Mutations in a minibinder against a Leptolyngbyaceae nuclease

The surface covered by the binder, on a nuclease from Leptolyngbyaceae, was made mostly of loops and helices, with aromatic and aliphatic side chains set among many acidic ones. The binder was a helical protein of 71 residues. All structures and binding effects described here were predicted by computation, and none was measured.

Target sequence: MTQDSSDLITQLKAACDNLLWITESEHPFEAFCWQDQTASDLTDEQLLELTHHSIDTIVKTVDLDSFFEFVTQSQDWYSDEEIETMKKYQQLVATLKQHLTHLKVYRLGEIQLDIYIIGQTPNSHLAGITTKAVET

Starting binder: NSSESERKLRKRYWRRMIRLLNKLQGADSREEKRRIIEELEALAEEFSREMHEPPGGFFASLMRRIRERLQ

The two are predicted to dock like this:
């Protein structure tokens, strides 16, 4: 149980290494695993409690592929540096899908956002990655 | 590389583009999306002036896909 969670966290951290979520802030991703929760019961209220947000916090969801759509696409003017970053995002998405199912992206708050990308482990625990955004 | 200034400028435009695109995918209303698209178009024009590249090549296929999704 705990060995599998530690291995998952290690793989997610490696996949996030040197990546930033770019909004008006630039924030890294951090991996998590919530071993006390089963995926079948997650409500917005429970998510807000787990993440220490007030019950009045706005929660919105985004499809995983939509969330990463633009950072995983090439543009004609990209040089090697932009292509390398794009490939890191592509690998991050692949790693998430390899280890987790039923992936959803949760956006908590409004201008200052906590972003949780949450899926289910094979043992039905909730795990994923989190970052922050500033969107004005 | 002999074009370090150009690489730094491309990196700055990349960050500005990605910031706007990430904001766009989180936008809730057609009006908010329209404002962000206008900013992306202005950014593309600025990029073309600074890099001496045709304006249609910077965001051409991306903006076409975005406009199609909003229709």
């Amino acid at each position: 149980m705990t060995q599998d969670s530690s291995d998952l966290i290690t793989q997610l951290k490696a996949a996030c290494d040197n990546l930033l979520w770019i909004t008006e802030s630039e924030h890294p991703f951090e991996a998590f695993c919530w071993q006390d929760q089963t995926a079948s019961d997650l409500t917005d209220e429970q998510l807000l409690e787990l993440t220490h947000h007030s019950i009045d916090t706005i929660v919105k969801t985004v499809d995983l592929d939509s969330f990463f759509e633009f950072v995983t696409q090439s543009q004609d003017w990209y040089s090697d540096e932009e292509i390398e970053t794009m490939k890191k995002y592509q690998q991050l998405v692949a790693t998430l899908k390899q280890h987790l199912t039923h992936l959803k992206v949760y956006r908590l708050g409004e201008i200052q956002l906590d972003i949780y990308i949450i899926g289910q482990t094979p043992n039905s625990h909730l795990a994923g990655i989190t970052t922050k955004a500033v969107e004005t | 590389n002999s074009s370090e200034s150009e690489r730094k400028l491309r990196k700055r435009y990349w960050r500005r583009m990605i910031r706007l695109l990430n904001k766009l995918q989180g936008a809730d209303s057609r009006e908010e999306k329209r404002r962000i698209i206008e900013e992306l178009e202005a950014l593309a024009e600025e990029f073309s002036r600074e890099m001496h590249e045709p304006p249609g090549g910077f965001f051409a296929s991306l903006m076409r896909r975005i406009r199609e999704r909003l229709q």

At the start, the binder's first helix ran from target Glu81 and Trp77, past the loop spanning Trp21 to Glu26, to Phe67. Its third helix lay against target Phe70 and the residues around it. Each round was built on, and compared with, the best design so far, called the reference. All mutations were in the binder.

Round 1 introduced W14F, and the modelled interaction got weaker. In the first helix, Trp14 had rested against target Ile22, Trp77, Tyr78, Glu82 and Thr85 and hydrogen-bonded to Tyr78. Phenylalanine, which is smaller and has no ring NH, lost that bond and the Ile22 contact. These losses may have mattered in this particular design, which remained the reference.

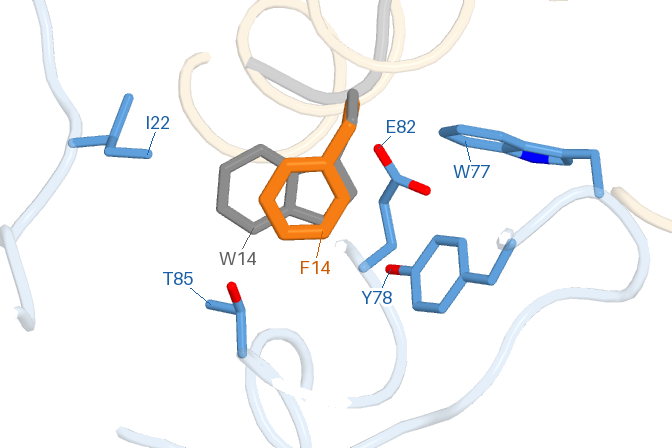
W14F near target Ile22, Trp77 and Tyr78, with the old side chain gray, the new one orange and target residues blue. Dashes in these pictures mark polar contacts in a single prediction; only those that persist from model to model count as bonds in the text.

With R19M in round 2, the modelled interaction became much weaker. Methionine lay against target Thr23 and Glu24, as arginine had in this first-helix position, but the binder shifted. Its Trp14 left target Ile22 and Tyr78, and its Arg10 lost a hydrogen bond to the Trp77 backbone. New contacts, including a salt bridge from binder Arg7 to target Glu82, did not compensate. Arginine's positive charge may have helped position the helix on this acidic loop.

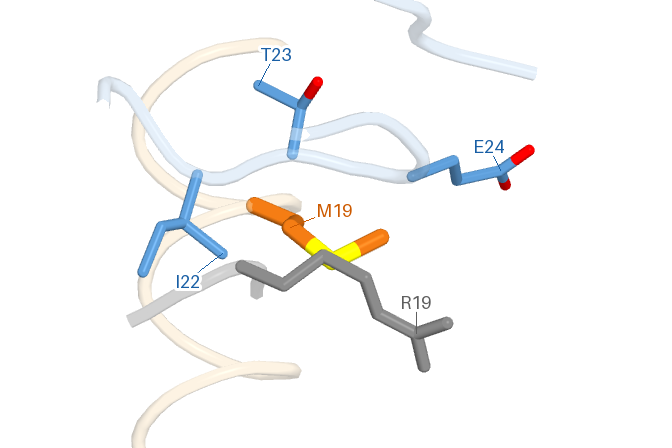
R19M beside target Ile22, Thr23 and Glu24.

Round 3 tested I66L and left the modelled interaction essentially unchanged. Both isomers offered a nonpolar surface from the third helix to target Phe70, although binder Leu62 lost touch with that ring in the variant. Isoleucine was kept.

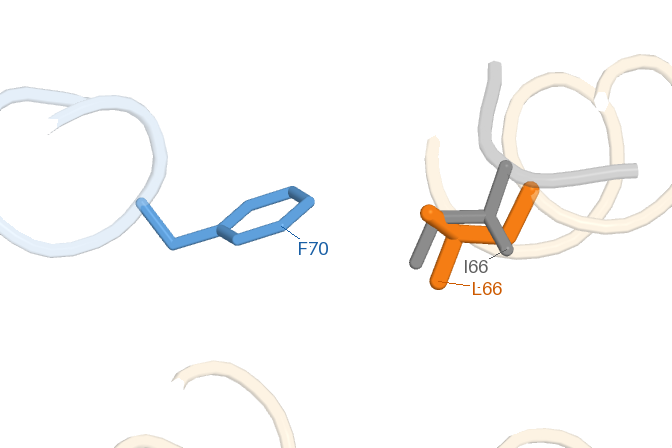
I66L next to target Phe70.

R19L, in round 4, weakened the modelled interaction sharply. Leucine kept the contacts with target Thr23 and Glu24 and added Glu135, yet the binder again moved, with the same losses at its Arg10 and Trp14 as in round 2. Two uncharged replacements had now behaved alike, suggesting that nonpolar contact could not stand in for arginine's charge or reach.

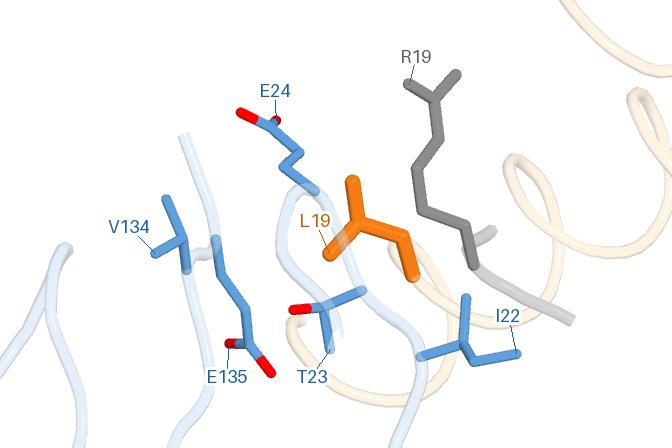
R19L near target Thr23, Glu24 and Glu135.

Round 5 combined R10E and N22E, and the modelled interaction was far weaker. Both sites lay in the first helix, where Arg10 had hydrogen-bonded to the backbone of target Trp77, and Asn22 had touched target Trp21 and bonded to the Ile22 backbone. The variant could not be placed reliably on the target, so its contacts were unknown. Glutamate cannot normally donate hydrogen bonds, and added negative charge probably suited this acidic surface poorly, but the mutations' effects could not be separated.

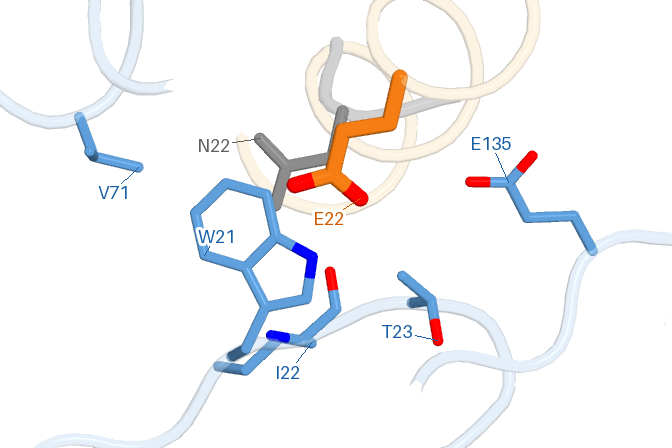
N22E with target Trp21, Ile22 and Thr23.

Pairing R19L with L21I in round 6 made the modelled interaction much weaker. Ile21, in the first helix, met target Phe70 just as leucine had. Leu19 touched target Thr23, Glu24 and Glu135, and the binder shifted with the same losses as in round 4. Because R19L alone had caused a large decline, little could be concluded about L21I.

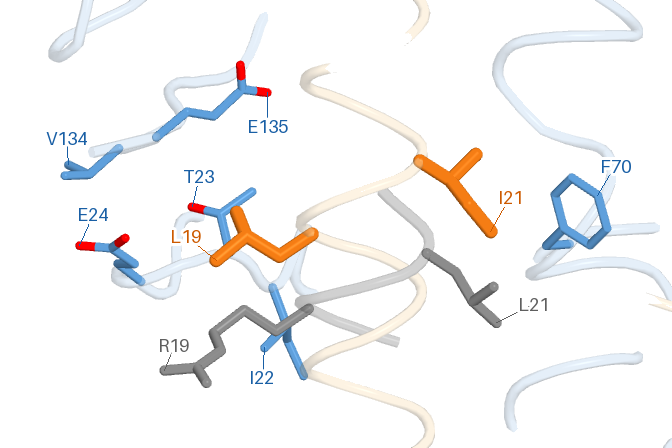
R19L and L21I near target Thr23, Glu24, Phe70 and Glu135.

In round 7, Y13F and F58T together made the modelled interaction stronger. Tyr13, in the first helix, had made no consistent target contact, and phenylalanine only grazed target Trp77. In the third helix, Phe58 had leaned on Trp77, whereas Thr58 sat against target Gln75 and Asp76, hydrogen-bonding to both and using its backbone as well as its side chain. The backbones of binder Gly57 and Phe59 gained bonds to Asp76 and Gln75, respectively, and binder Pro55 reached Trp77. A small hydroxyl-bearing residue may have let the helix settle against this polar loop, although neither mutation was tested alone. The double mutant became the reference.

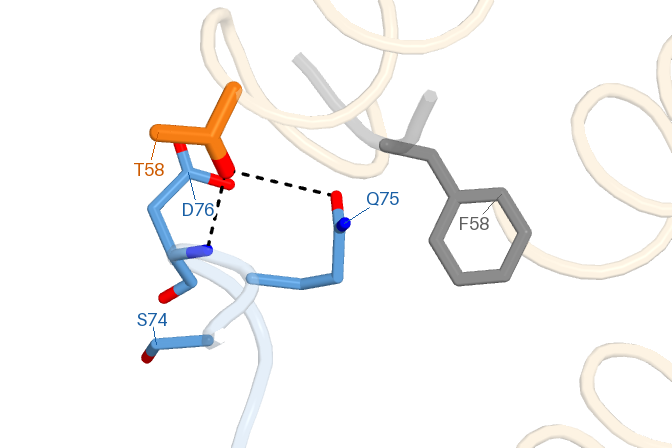
F58T beside target Ser74, Gln75 and Asp76, with the old binder laid onto the new pose.

Round 8 introduced P55V, and the modelled interaction grew stronger. This residue, in the loop before the third helix, contacted target Trp77 both as proline and as valine, so the contacts did not explain the gain. Valine's branched side chain, or a less constrained backbone, might have fitted the ring better. P55V was carried into the new reference.

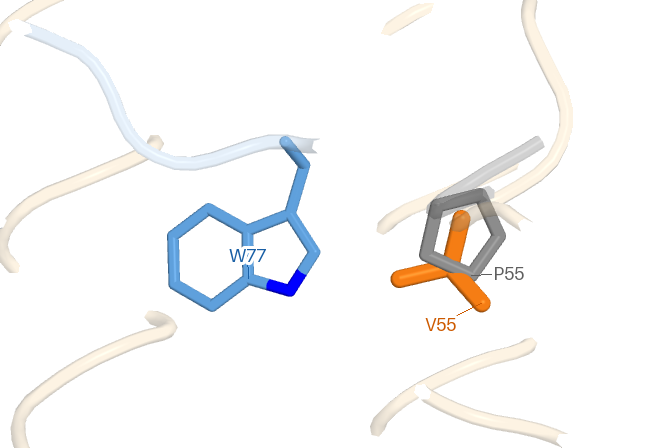
P55V against target Trp77.

When W14F was applied to this reference in round 9, the modelled interaction stayed about the same. Phenylalanine retained target Trp77, Tyr78, Glu82 and Thr85 but gave up Ile22, Tyr89 and the hydrogen bond to Tyr78. Similar losses had accompanied a decline in round 1, so the contacts acquired in round 7 may have made the binder less dependent on tryptophan. Trp14 nevertheless stayed in the reference.

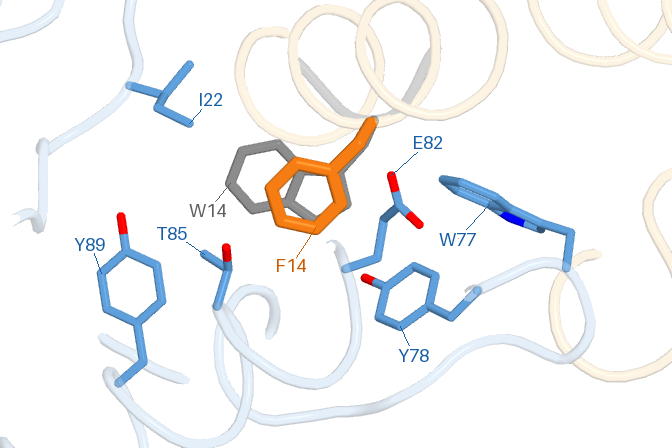
W14F among target Ile22, Trp77, Tyr78 and Tyr89.

Round 10 joined W14F with F59W, with no clear change in the modelled interaction. Phe14 made the same reduced set of contacts as in round 9. Position 59, in the third helix, bonded to target Gln75 through its backbone, which tryptophan could do as well as phenylalanine.

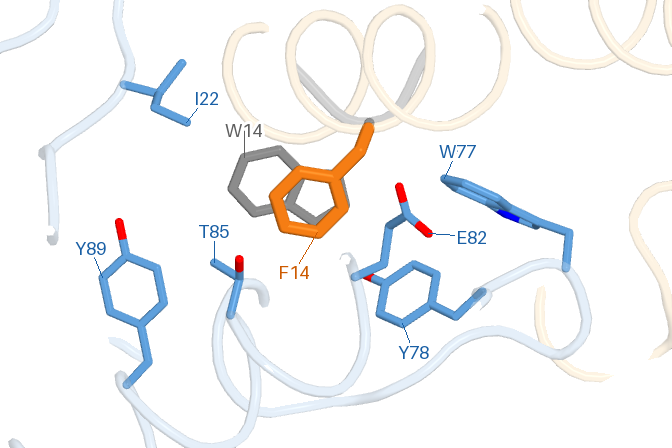
W14F with target Trp77, Tyr78, Glu82 and Thr85.

Q25E and F59W, in round 11, left the modelled interaction at a similar strength. Near the end of the first helix, Gln25 had touched target Phe67 and hydrogen-bonded to the backbones of Ser66 and Phe67. Glutamate, lacking the amide donor, only brushed target Val62 and Ser66, while Trp59 preserved the backbone bond to Gln75. The Gln25 bonds thus appeared dispensable in this combination.

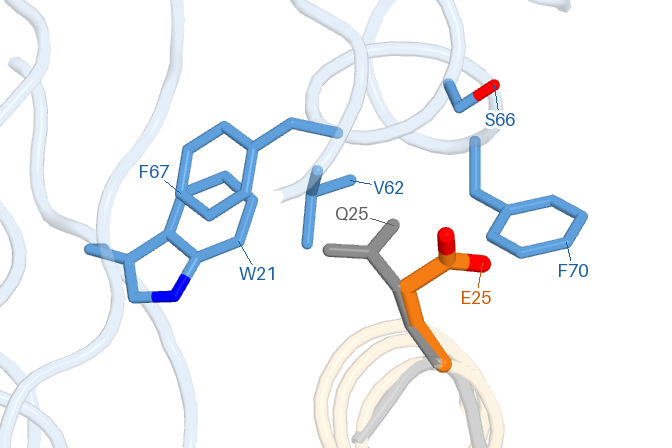
Q25E near target Val62, Ser66 and Phe67.

The modelled interaction was little altered by S2E in round 12. Ser2, at the binder's N-terminus, had no lasting target contact, and glutamate made only a glancing one with target Ser79. Binder Arg10 stopped resting on target Trp77, without evident cost.

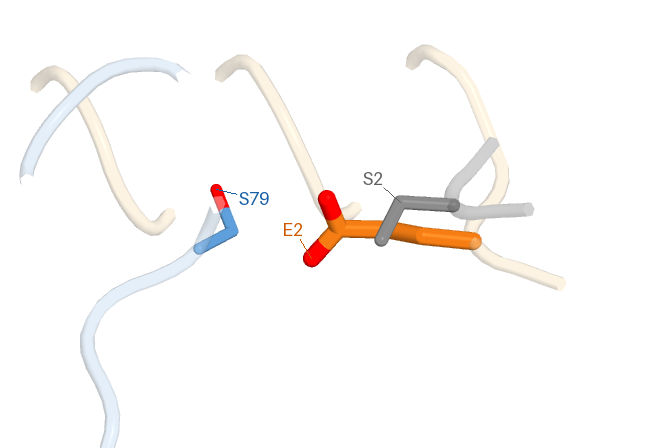
S2E near target Ser79.

Round 13 tested F59W alone, and the modelled interaction held steady. The backbone bond to target Gln75 persisted, while binder Arg10 and Phe13 lost their nonpolar contact with target Trp77. The larger ring found no new partner, consistent with a position that engaged the target through its main chain.

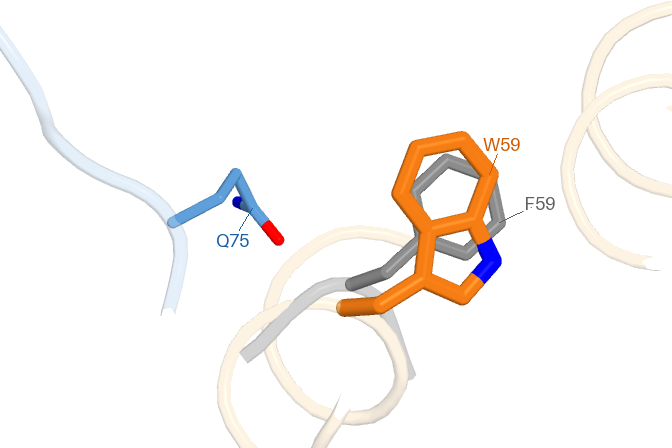
F59W beside target Gln75.

Round 14 combined W14F with V55A, and the modelled interaction got weaker. Phe14 lost the same contacts as in round 9, and Ala55 no longer reached target Trp77. Binder Phe59 came against that ring, but Phe13 left it, and the hydrogen bonds from binder Gly57 to target Asp76 and from Thr58 to Gln75 disappeared. Since W14F alone had been neutral in this reference, V55A was the likelier cause, either by itself or jointly with W14F. Alanine was probably too short to brace the loop against Trp77.

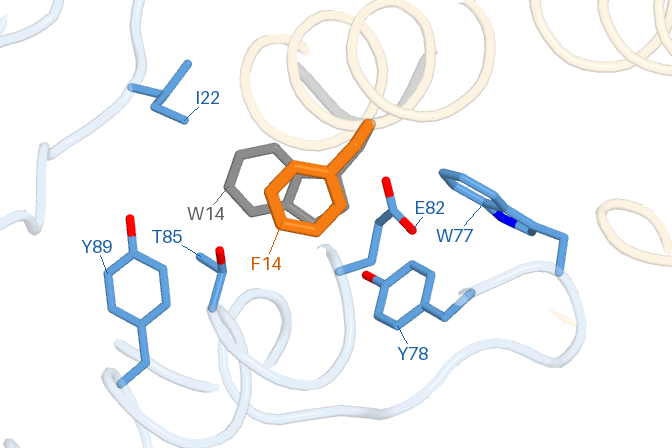
W14F near target Ile22, Trp77, Tyr78 and Tyr89.

W14M, in round 15, had no appreciable effect on the modelled interaction. Like phenylalanine, methionine kept target Trp77, Tyr78, Glu82 and Thr85 while losing Ile22, Tyr89 and the hydrogen bond. The salt bridge from binder Arg65 to target Glu69 also lapsed. A sizeable nonpolar side chain apparently sufficed in this reference, even without a ring.

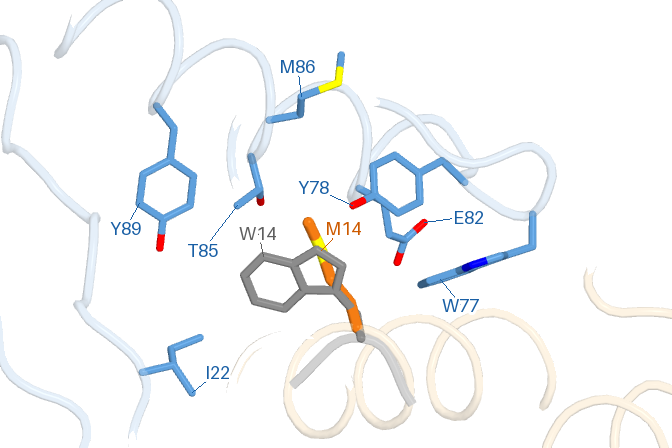
W14M among target Trp77, Tyr78, Glu82 and Thr85.

After I18V in round 16, the modelled interaction remained comparable. The shorter side chain in the first helix exchanged target Val71 for Ile22, one nonpolar partner for another. Binder Trp14 lost its hydrogen bond to target Tyr78, a further sign that the reference did not depend on it.

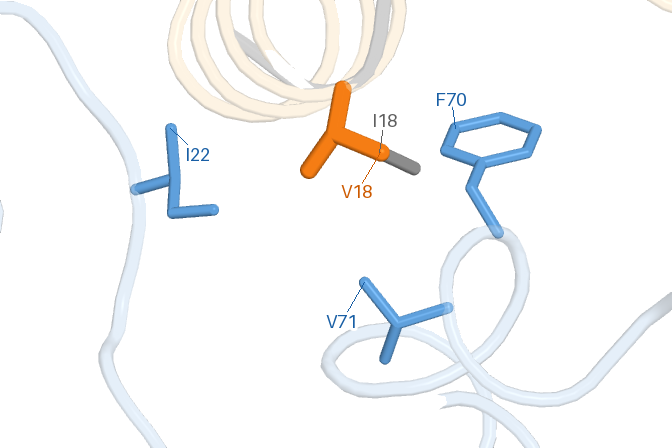
I18V with target Ile22, Phe70 and Val71.

Round 17 introduced D28S, and the modelled interaction hardly changed. Asp28, in the loop after the first helix, had formed a salt bridge with target Lys60, which the neutral serine only skimmed. The bridge from binder Arg65 to target Glu69 was lost too. Such ion pairs often contribute little when exposed to water, which may have been the case here.

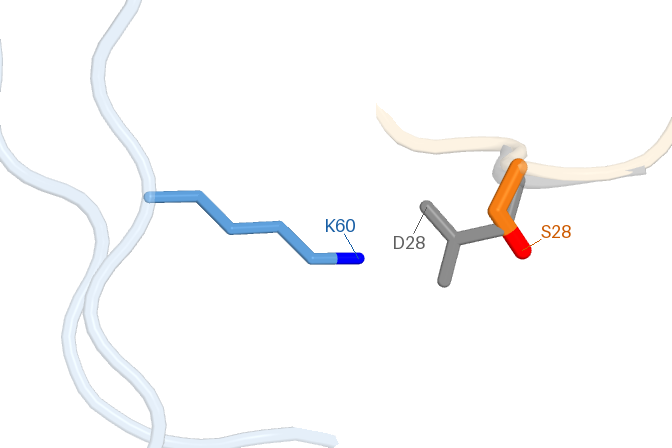
D28S next to target Lys60.

In round 18, R10E with N22K made the modelled interaction far weaker. Lys22 kept asparagine's contact with target Trp21 and its bond to the Ile22 backbone. Glu10 still touched target Trp77, but lost the hydrogen bond to its backbone and brought a negative charge close to target Glu82. Binder Lys11 gained contact with target Glu81, and the Arg65 bridge to Glu69 was lost. Repulsion at position 10 would fit both this result and round 5, although R10E was never isolated and a cost from N22K could not be excluded.

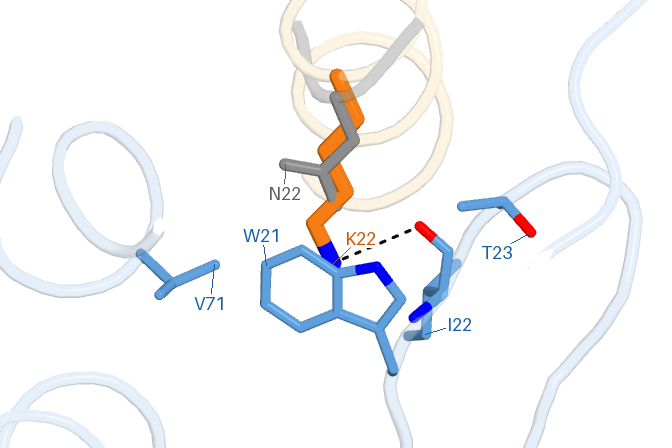
N22K near target Trp21, Ile22 and Thr23.

The best design overall was the one from round 8, carrying Y13F, P55V and F58T. Its modelled interaction was far stronger than that of the starting binder, and its interface was predicted with confidence.

Final binder: NSSESERKLRKRFWRRMIRLLNKLQGADSREEKRRIIEELEALAEEFSREMHEPVGGTFASLMRRIRERLQ

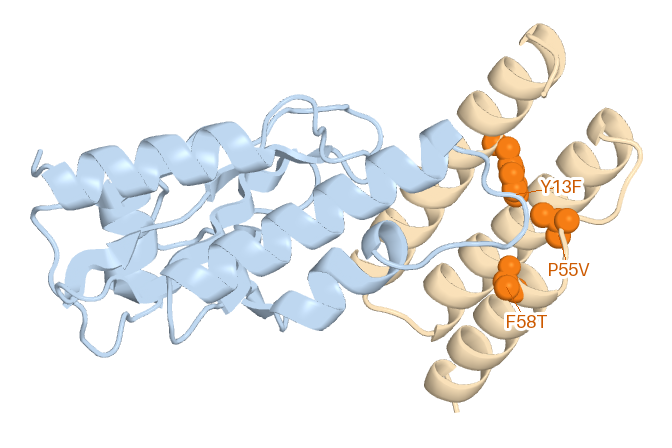
The final complex, with the target pale blue, the binder pale orange and side chains that differ from the start as orange spheres.

The predictions favored a binder that surrounded target Trp77 with nonpolar side chains and hydrogen-bonded to the adjoining Gln75 and Asp76. Valine at binder position 55 was preferred to proline, and probably to alanine. Threonine at 58, introduced together with phenylalanine at 13, supplied polar contacts alongside the backbones of 57 and 59. Position 14 suited a large nonpolar residue, with tryptophan the safest choice across the references tested. Aliphatic residues at binder positions 18, 21, 62 and 66 covered target Phe70 and Val71, while the changes tried at 2, 18, 25, 28, 59 and 66 made little difference. Along the acidic parts of the target, the predictions favored keeping the binder's Arg19, and its Arg10 together with Asn22. The largest predicted losses came from placing a nonpolar residue at 19, or glutamate at 10 along with a charged residue at 22, making these the main changes to avoid.